User: A phenylalanine on a target helix sits ringed by a minibinder's hydrophobic side chains. The target is a substrate-binding domain-containing protein from Staphylococcus xylosus.

Target: MKEKIYVVSKPPIDITDLPHLPRIYYNTDTSLNKLIDDWWIGKFIEPPSITINADNMETSKEFVQNGLGFSILPGILLRDDDNLSKIPCLDQQGNYIIRNTHMILKEQYLNNTVVRAFYNFMKEVNLEF

Starting binder, 85 residues: SNKLILLSAEPEFDEYGRVTKIRFSVFLGGRIRYFLLEFDYKDGKMKVTLYFLPGYYSDVVLLKREANSMDEMLAIMRKVFKELN

A model of the two together, with the target as the first chain:
Amino acid sequence: MKEKIYVVSKPPIDITDLPHLPRIYYNTDTSLNKLIDDWWIGKFIEPPSITINADNMETSKEFVQNGLGFSILPGILLRDDDNLSKIPCLDQQGNYIIRNTHMILKEQYLNNTVVRAFYNFMKEVNLEF
Amino acid sequence: SNKLILLSAEPEFDEYGRVTKIRFSVFLGGRIRYFLLEFDYKDGKMKVTLYFLPGYYSDVVLLKREANSMDEMLAIMRKVFKELN
């Protein structure tokens, strides 16, 4: 699965103002953190102004919905009826920043038989029965 | 009715190359769900523990299940995922 990453805010914002706006941070996996951090460093000289650290990205979205700041969220969490402004994150060439969940595990980790069994199960698990 | 989507998986290994943890998240039942698998090796035997968590690095445990093999744990995980779907 491939998904876009968005700057999300309740009132529309100018993306050039982001370092001076309150950012709502959330705990997540290292791959997503690196993707967002690399995007930020590529776009801004100044560090973000992190004012809230949410336990998860759903809570971060809730704080954005209450007007407490902006967050940088993956598209899977966002709905058209959220009543939120969404600006896609773009790299320096104007391409979308993409989270690719098909590349979750490095190939070298799949040499471990337990990790391979986990990954094969997660790809094939059927919950509709 | 929703399909489970694996969003992240981060294995950890000991110095012998054995997996000790798999921290992972899924989209399931319209929400992002957070889990940790821990592997304990003692006397040539493997124990596996599944934790369901409210956040990626939460120290609060919503549900805990234990197994004596990976195959047993995968069966347990299927049941847990069905309950959360």

Which residue is it?

Model: Target Phe118. All structures and outcomes here are a model's predictions, plausible but never measured.

User: Every swap is in the binder, and the residues it touches are the target's. Ala9 and Pro11, on the first strand, touch Leu105, and Pro11 also meets Tyr109. If I introduce Ala9 to Val and Pro11 to Ile, does binding go down?

Model: Yes, predicted binding drops. Val9 meets target Phe118 and Ile11 meets Tyr109 and Val115, but both leave Leu105. Binder Leu7 loses its backbone hydrogen bond to Arg99, so the branched side chains may shift the strand.

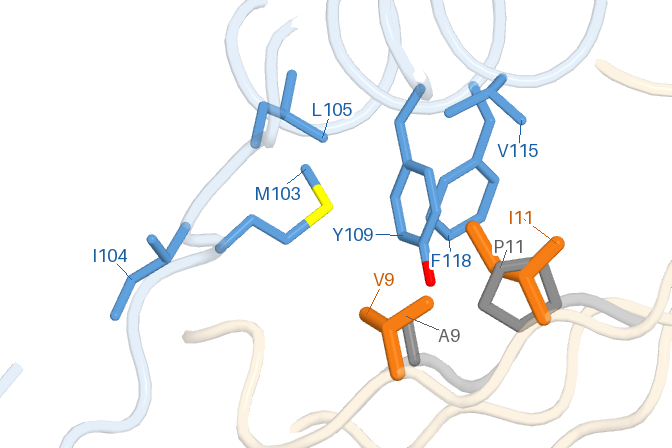
Ala9 to Val and Pro11 to Ile, old side chains gray and new orange, with target Leu105, Tyr109 and Phe118 in blue. These views use one predicted model apiece and draw its polar contacts as dashes; the discussion ignores those that don't recur across predictions.

User: Third-strand Ile32 touches Met57 and Glu58; terminal Asn85 touches Leu127. Do Ile32 to Gln and Asn85 to Glu strengthen or weaken binding?

Model: They are predicted to weaken it. Gln32 keeps Met57 and a backbone bond to Glu58, while Glu85 only grazes Phe129. Reduced hydrophobic contact may be responsible.

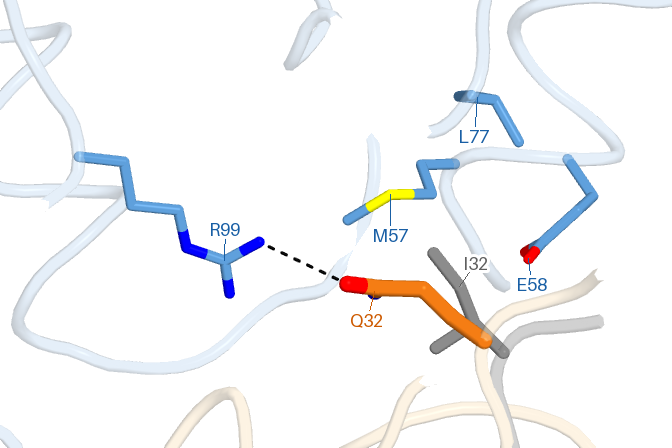
Ile32 to Gln beside target Met57 and Glu58.

User: Glu10 hydrogen-bonds to Thr30 near the like-charged Asp29, and loop residue Met46 grazes Val114. With Glu10 to His and Met46 to Val, does the binder hold on differently?

Model: Yes, it loses much of its predicted hold. His10 merely brushes Tyr109, and Val46 has no lasting contact. The Thr30 bonds probably outweigh any repulsion from Asp29.

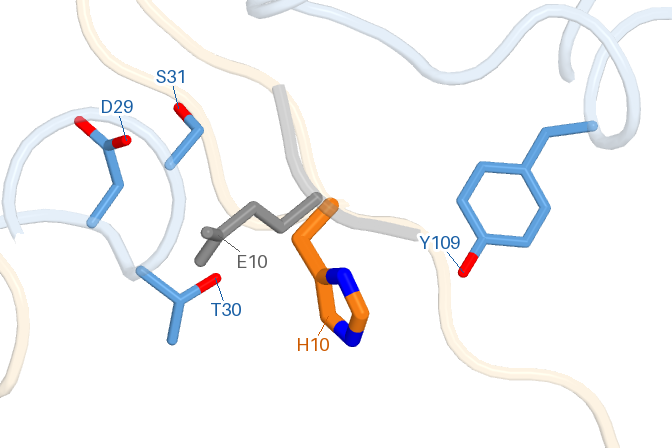
Glu10 to His near target Asp29, Thr30 and Tyr109.

User: Pro11 rests on Leu105 and Tyr109, Ile32 on Met57 and Glu58. Does binding fall with Pro11 to Asn and Ile32 to Tyr?

Model: Yes, it is expected to fall. Asn11 hydrogen-bonds to Tyr119 and Tyr32 to Arg99, but binder Leu7 loses its backbone bond and Ala9 leaves Leu105. Disturbing the first strand may cancel the gains.

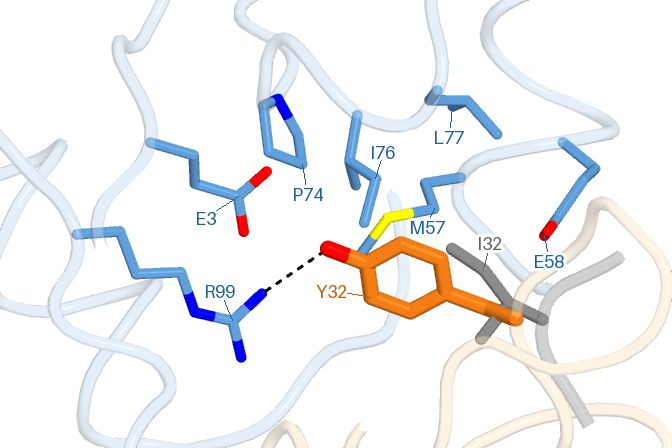
Ile32 to Tyr among target Met57, Pro74, Ile76 and Arg99.

User: Leu7's backbone bonds to Arg99, and helix residue Leu74 touches Phe121. Would Leu7 to Ala and Leu74 to Met strengthen or weaken binding?

Model: Weaken it, in the model. Both contacts survive, but binder Leu6 leaves Ile104 and Phe118, perhaps because a smaller neighbor seats the strand less well.

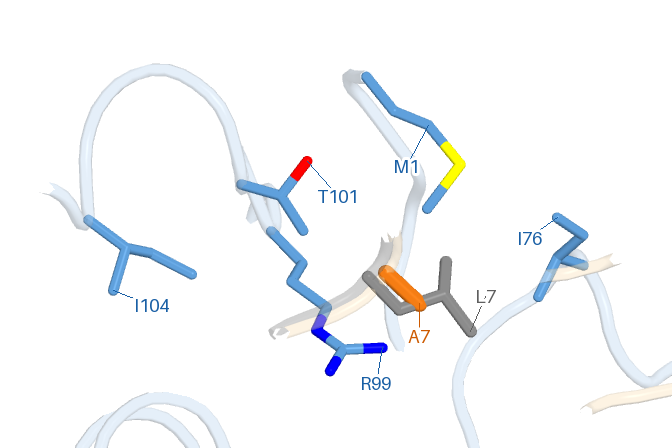
Leu7 to Ala near target Ile76 and Arg99.

User: Third-strand Leu37 lies against Phe118, and Met46 skims Val114. Do Leu37 to Phe and Met46 to Leu change the hold?

Model: Yes, the predicted hold improves, making this the running best. Phe37 still meets Phe118, while Leu46 has no stable partner. The larger ring plausibly fits better, though this round cannot separate the swaps.

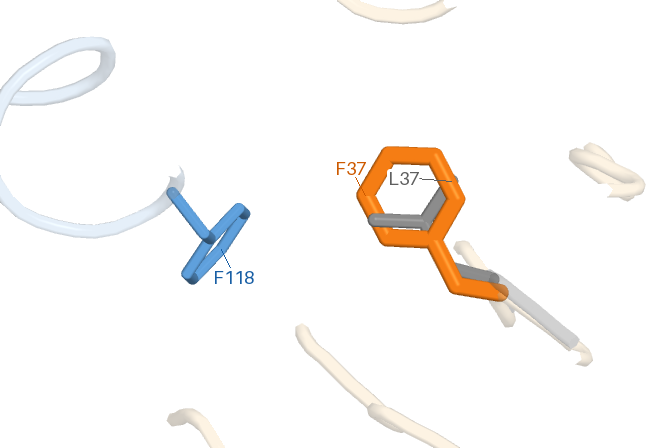
Leu37 to Phe against target Phe118.

User: Leu7 has its backbone bond to Arg99; Phe13 touches Tyr109, Asn112 and Val115. If I add Leu7 to Tyr and Phe13 to Leu, does binding go down?

Model: No, predicted binding rises, and both swaps join the running best. Tyr7 keeps the backbone bond, hydrogen-bonds to Glu3, and nestles against Pro74, Ile76, Arg99 and Thr101. Leu13 retains only Tyr109. Tyrosine's ring and hydroxyl seem suited to this partly polar pocket.

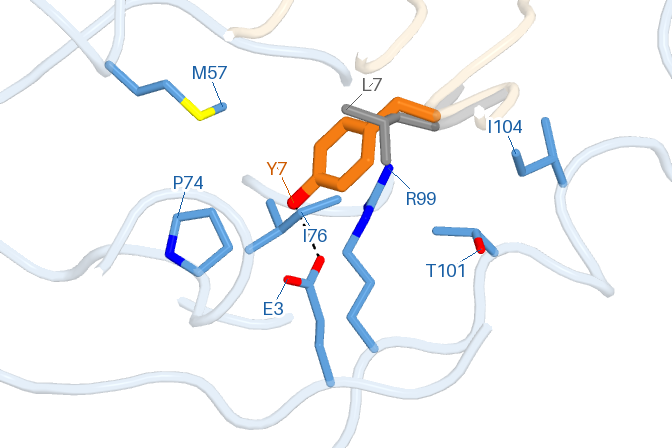
Leu7 to Tyr among target Glu3, Pro74, Ile76 and Arg99.

User: On the second strand, Phe24 touches Phe118 and Phe27 touches Ile76. Is binding stronger or weaker with Phe24 to Gln and Phe27 to Met?

Model: It is predicted to be far weaker. Met27 keeps Ile76, but Gln24 trades Phe118 for Met122, and binder Leu6 loses Ile104 and Phe118. An amide probably suits this oily cluster poorly.

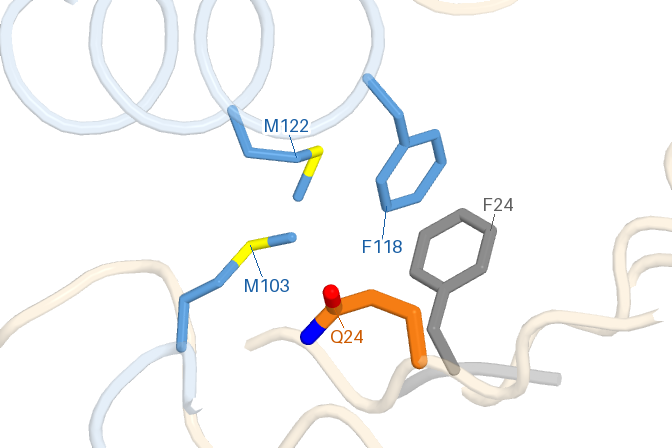
Phe24 to Gln near target Phe118 and Met122.

User: Pro11 now touches Leu105, Tyr109 and Val115, and Phe24 meets Phe118. Does the grip differ with Pro11 to Ser and Phe24 to Glu?

Model: Yes, the modelled grip weakens sharply. Ser11 keeps only Tyr109. Glu24 still reaches Phe118, but burying a charge there is probably costly.

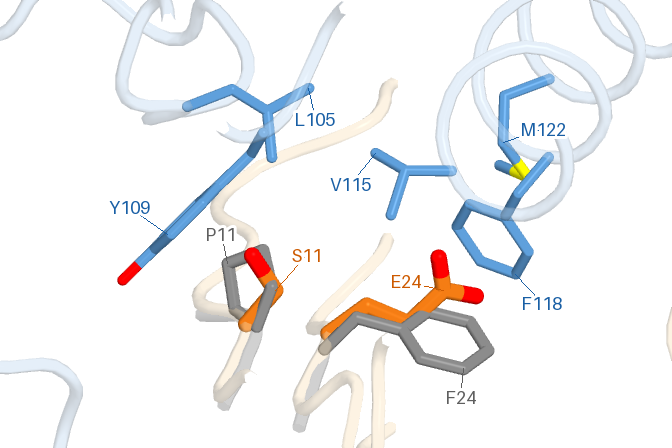
Pro11 to Ser and Phe24 to Glu with target Leu105, Tyr109 and Phe118.

User: Second-strand Ile22 touches Phe118, and Leu74 touches Phe121. Do Ile22 to Val and Leu74 to Met lower binding?

Model: No, predicted binding holds about steady, and neither swap is kept. Val22 only grazes Phe118, while Met74 stays on Phe121. Remaining hydrophobic may be enough here.

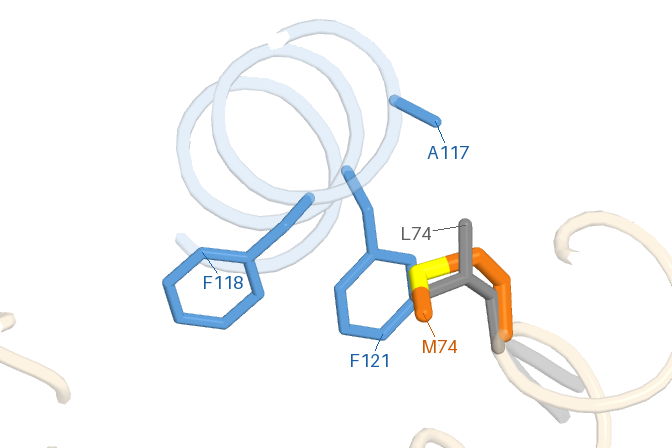
Leu74 to Met beside target Ala117, Phe118 and Phe121.

User: Tyr7 sits by Glu3 and Arg99, and third-strand Arg31 touches Glu58. Should Tyr7 to Glu and Arg31 to Lys strengthen or weaken binding?

Model: They are predicted to weaken it greatly. Glu7 forms a salt bridge with Arg99 but approaches the negative Glu3, and Lys31 scarcely reaches Glu58. Repulsion and lost ring packing likely outweigh the bridge.

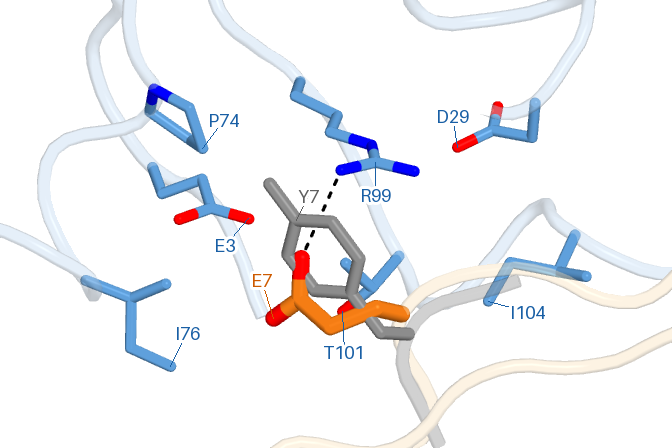
Tyr7 to Glu near target Glu3 and Arg99.

User: Tyr7 fills that pocket, and loop residue Tyr56 rests on Thr28 and Asp29. With Tyr7 to Asn and Tyr56 to Gly, does the hold change?

Model: Yes, the computed hold is much poorer. Asn7 hydrogen-bonds to Arg99 without the ring's packing, and Gly56 makes no consistent contact. Losing either ring could matter.

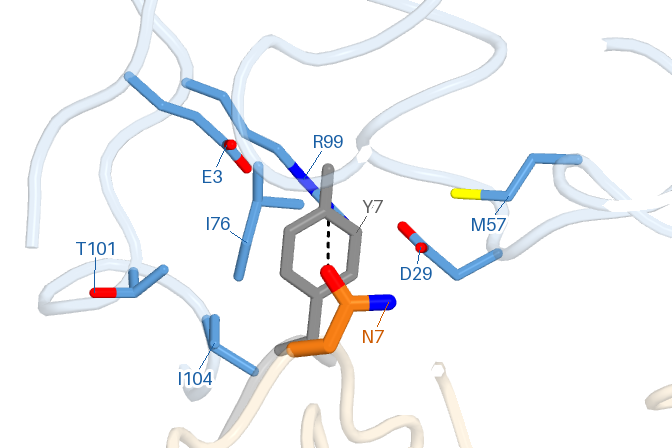
Tyr7 to Asn near target Glu3, Ile76 and Arg99.

User: Tyr56 touches Thr28 and Asp29; helix residue Arg78 touches Phe121 and salt-bridges to Glu128. Does binding drop with Tyr56 to Arg and Arg78 to Glu?

Model: Yes, a steep drop is predicted. Arg56 keeps the same partners. Glu78 meets Phe121 and Val125 but loses the bridge, and its charge probably suits this acidic stretch poorly.

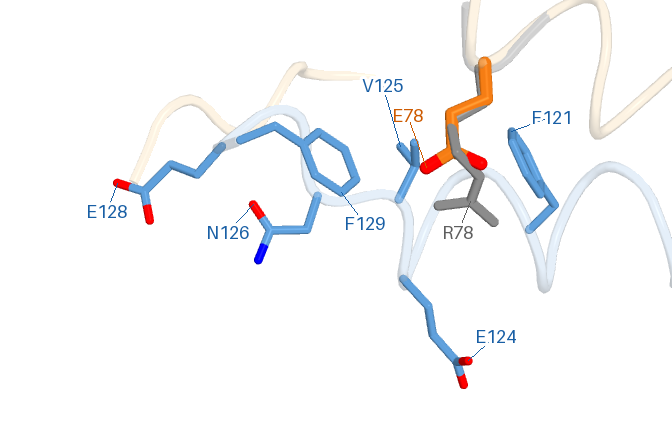
Arg78 to Glu near target Phe121, Glu124 and Glu128.

User: In the loops, Val19 touches Val114 and Val115, and Tyr41 brushes Val114. Do Val19 to Ile and Tyr41 to Trp strengthen or weaken binding?

Model: Neither; predicted binding stays about the same, and the running best stands. Both replacements keep the old contacts, so the extra bulk apparently adds little.

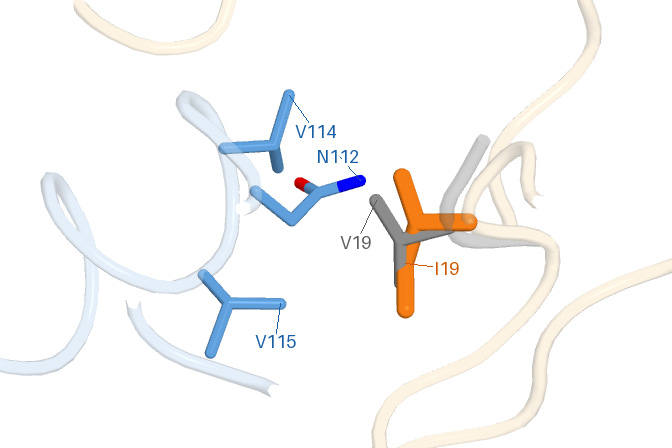
Val19 to Ile beside target Val114 and Val115.

User: Phe24 meets Phe118, and third-strand Phe39 meets Val114. Is the hold different with Phe24 to Met and Phe39 to Met?

Model: Yes, it is expected to loosen. Met24 keeps Phe118, but Met39 hardly reaches Val114. Flexible chains may fill this space less well than rings.

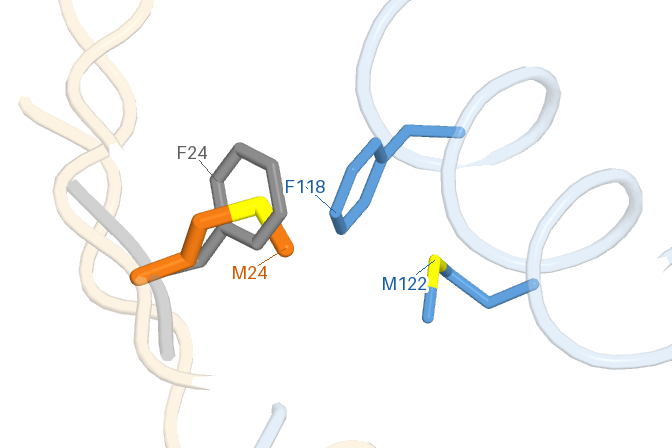
Phe24 to Met near target Phe118 and Met122.

User: Tyr7 bonds to Glu3 and Arg99, while loop residue Tyr57 skims Asn27, Thr28 and Thr30. If I introduce Tyr7 to Leu and Tyr57 to Gly, does binding go down?

Model: Yes, predicted binding falls sharply. The model cannot place this binder reliably, so no contacts explain the result.

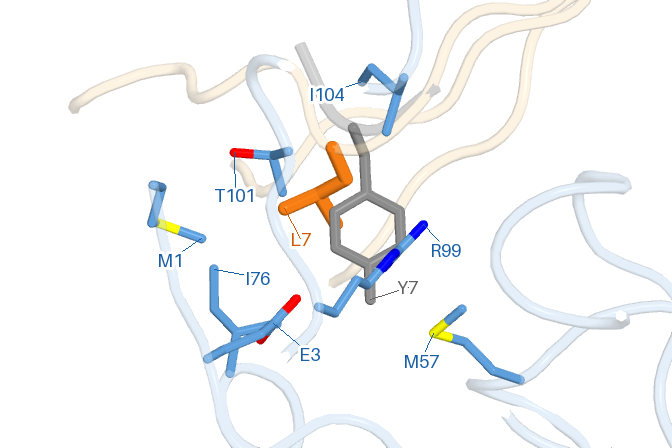
Tyr7 to Leu with target Glu3, Ile76 and Arg99.

User: Which design comes out best overall?

Model: The running best from round seven, which carries Leu7 to Tyr, Phe13 to Leu, Leu37 to Phe and Met46 to Leu. It is predicted to bind better than the start, with a confidently modelled interface.

Its sequence: SNKLILYSAEPELDEYGRVTKIRFSVFLGGRIRYFLFEFDYKDGKLKVTLYFLPGYYSDVVLLKREANSMDEMLAIMRKVFKELN

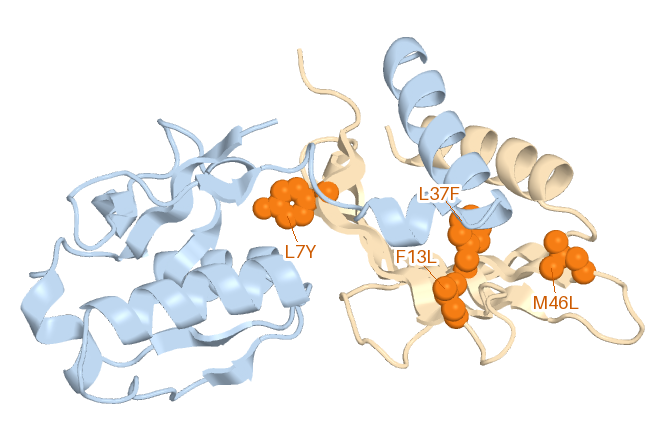
The final complex, target pale blue and binder pale orange, with changed side chains as orange spheres.

User: What does this target want from a binder?

Model: The swaps come in pairs, so each position's role is an inference. The predictions favor a hydrophobic cradle for target Phe118 and its helix, with aromatic rings at binder positions 24, 37 and 39, supported by Leu6, Met70 and Met77.

Along the binder's first strand, they favor Tyr7 in the pocket by target Glu3 and Arg99, Glu10 bonding to target Thr30, and compact Ala9 and Pro11 against target Leu105. Elsewhere, they favor keeping binder Ile32 on target Met57, Tyr56 on target Thr28 and Asp29, and a positive Arg78 facing target Glu128.

Conservative swaps at binder positions 19, 22, 41 and 74 appear tolerated. The predictions argue against polar or charged side chains at 24, smaller or acidic ones at 7, replacing Pro11, and reversing the charge at 78.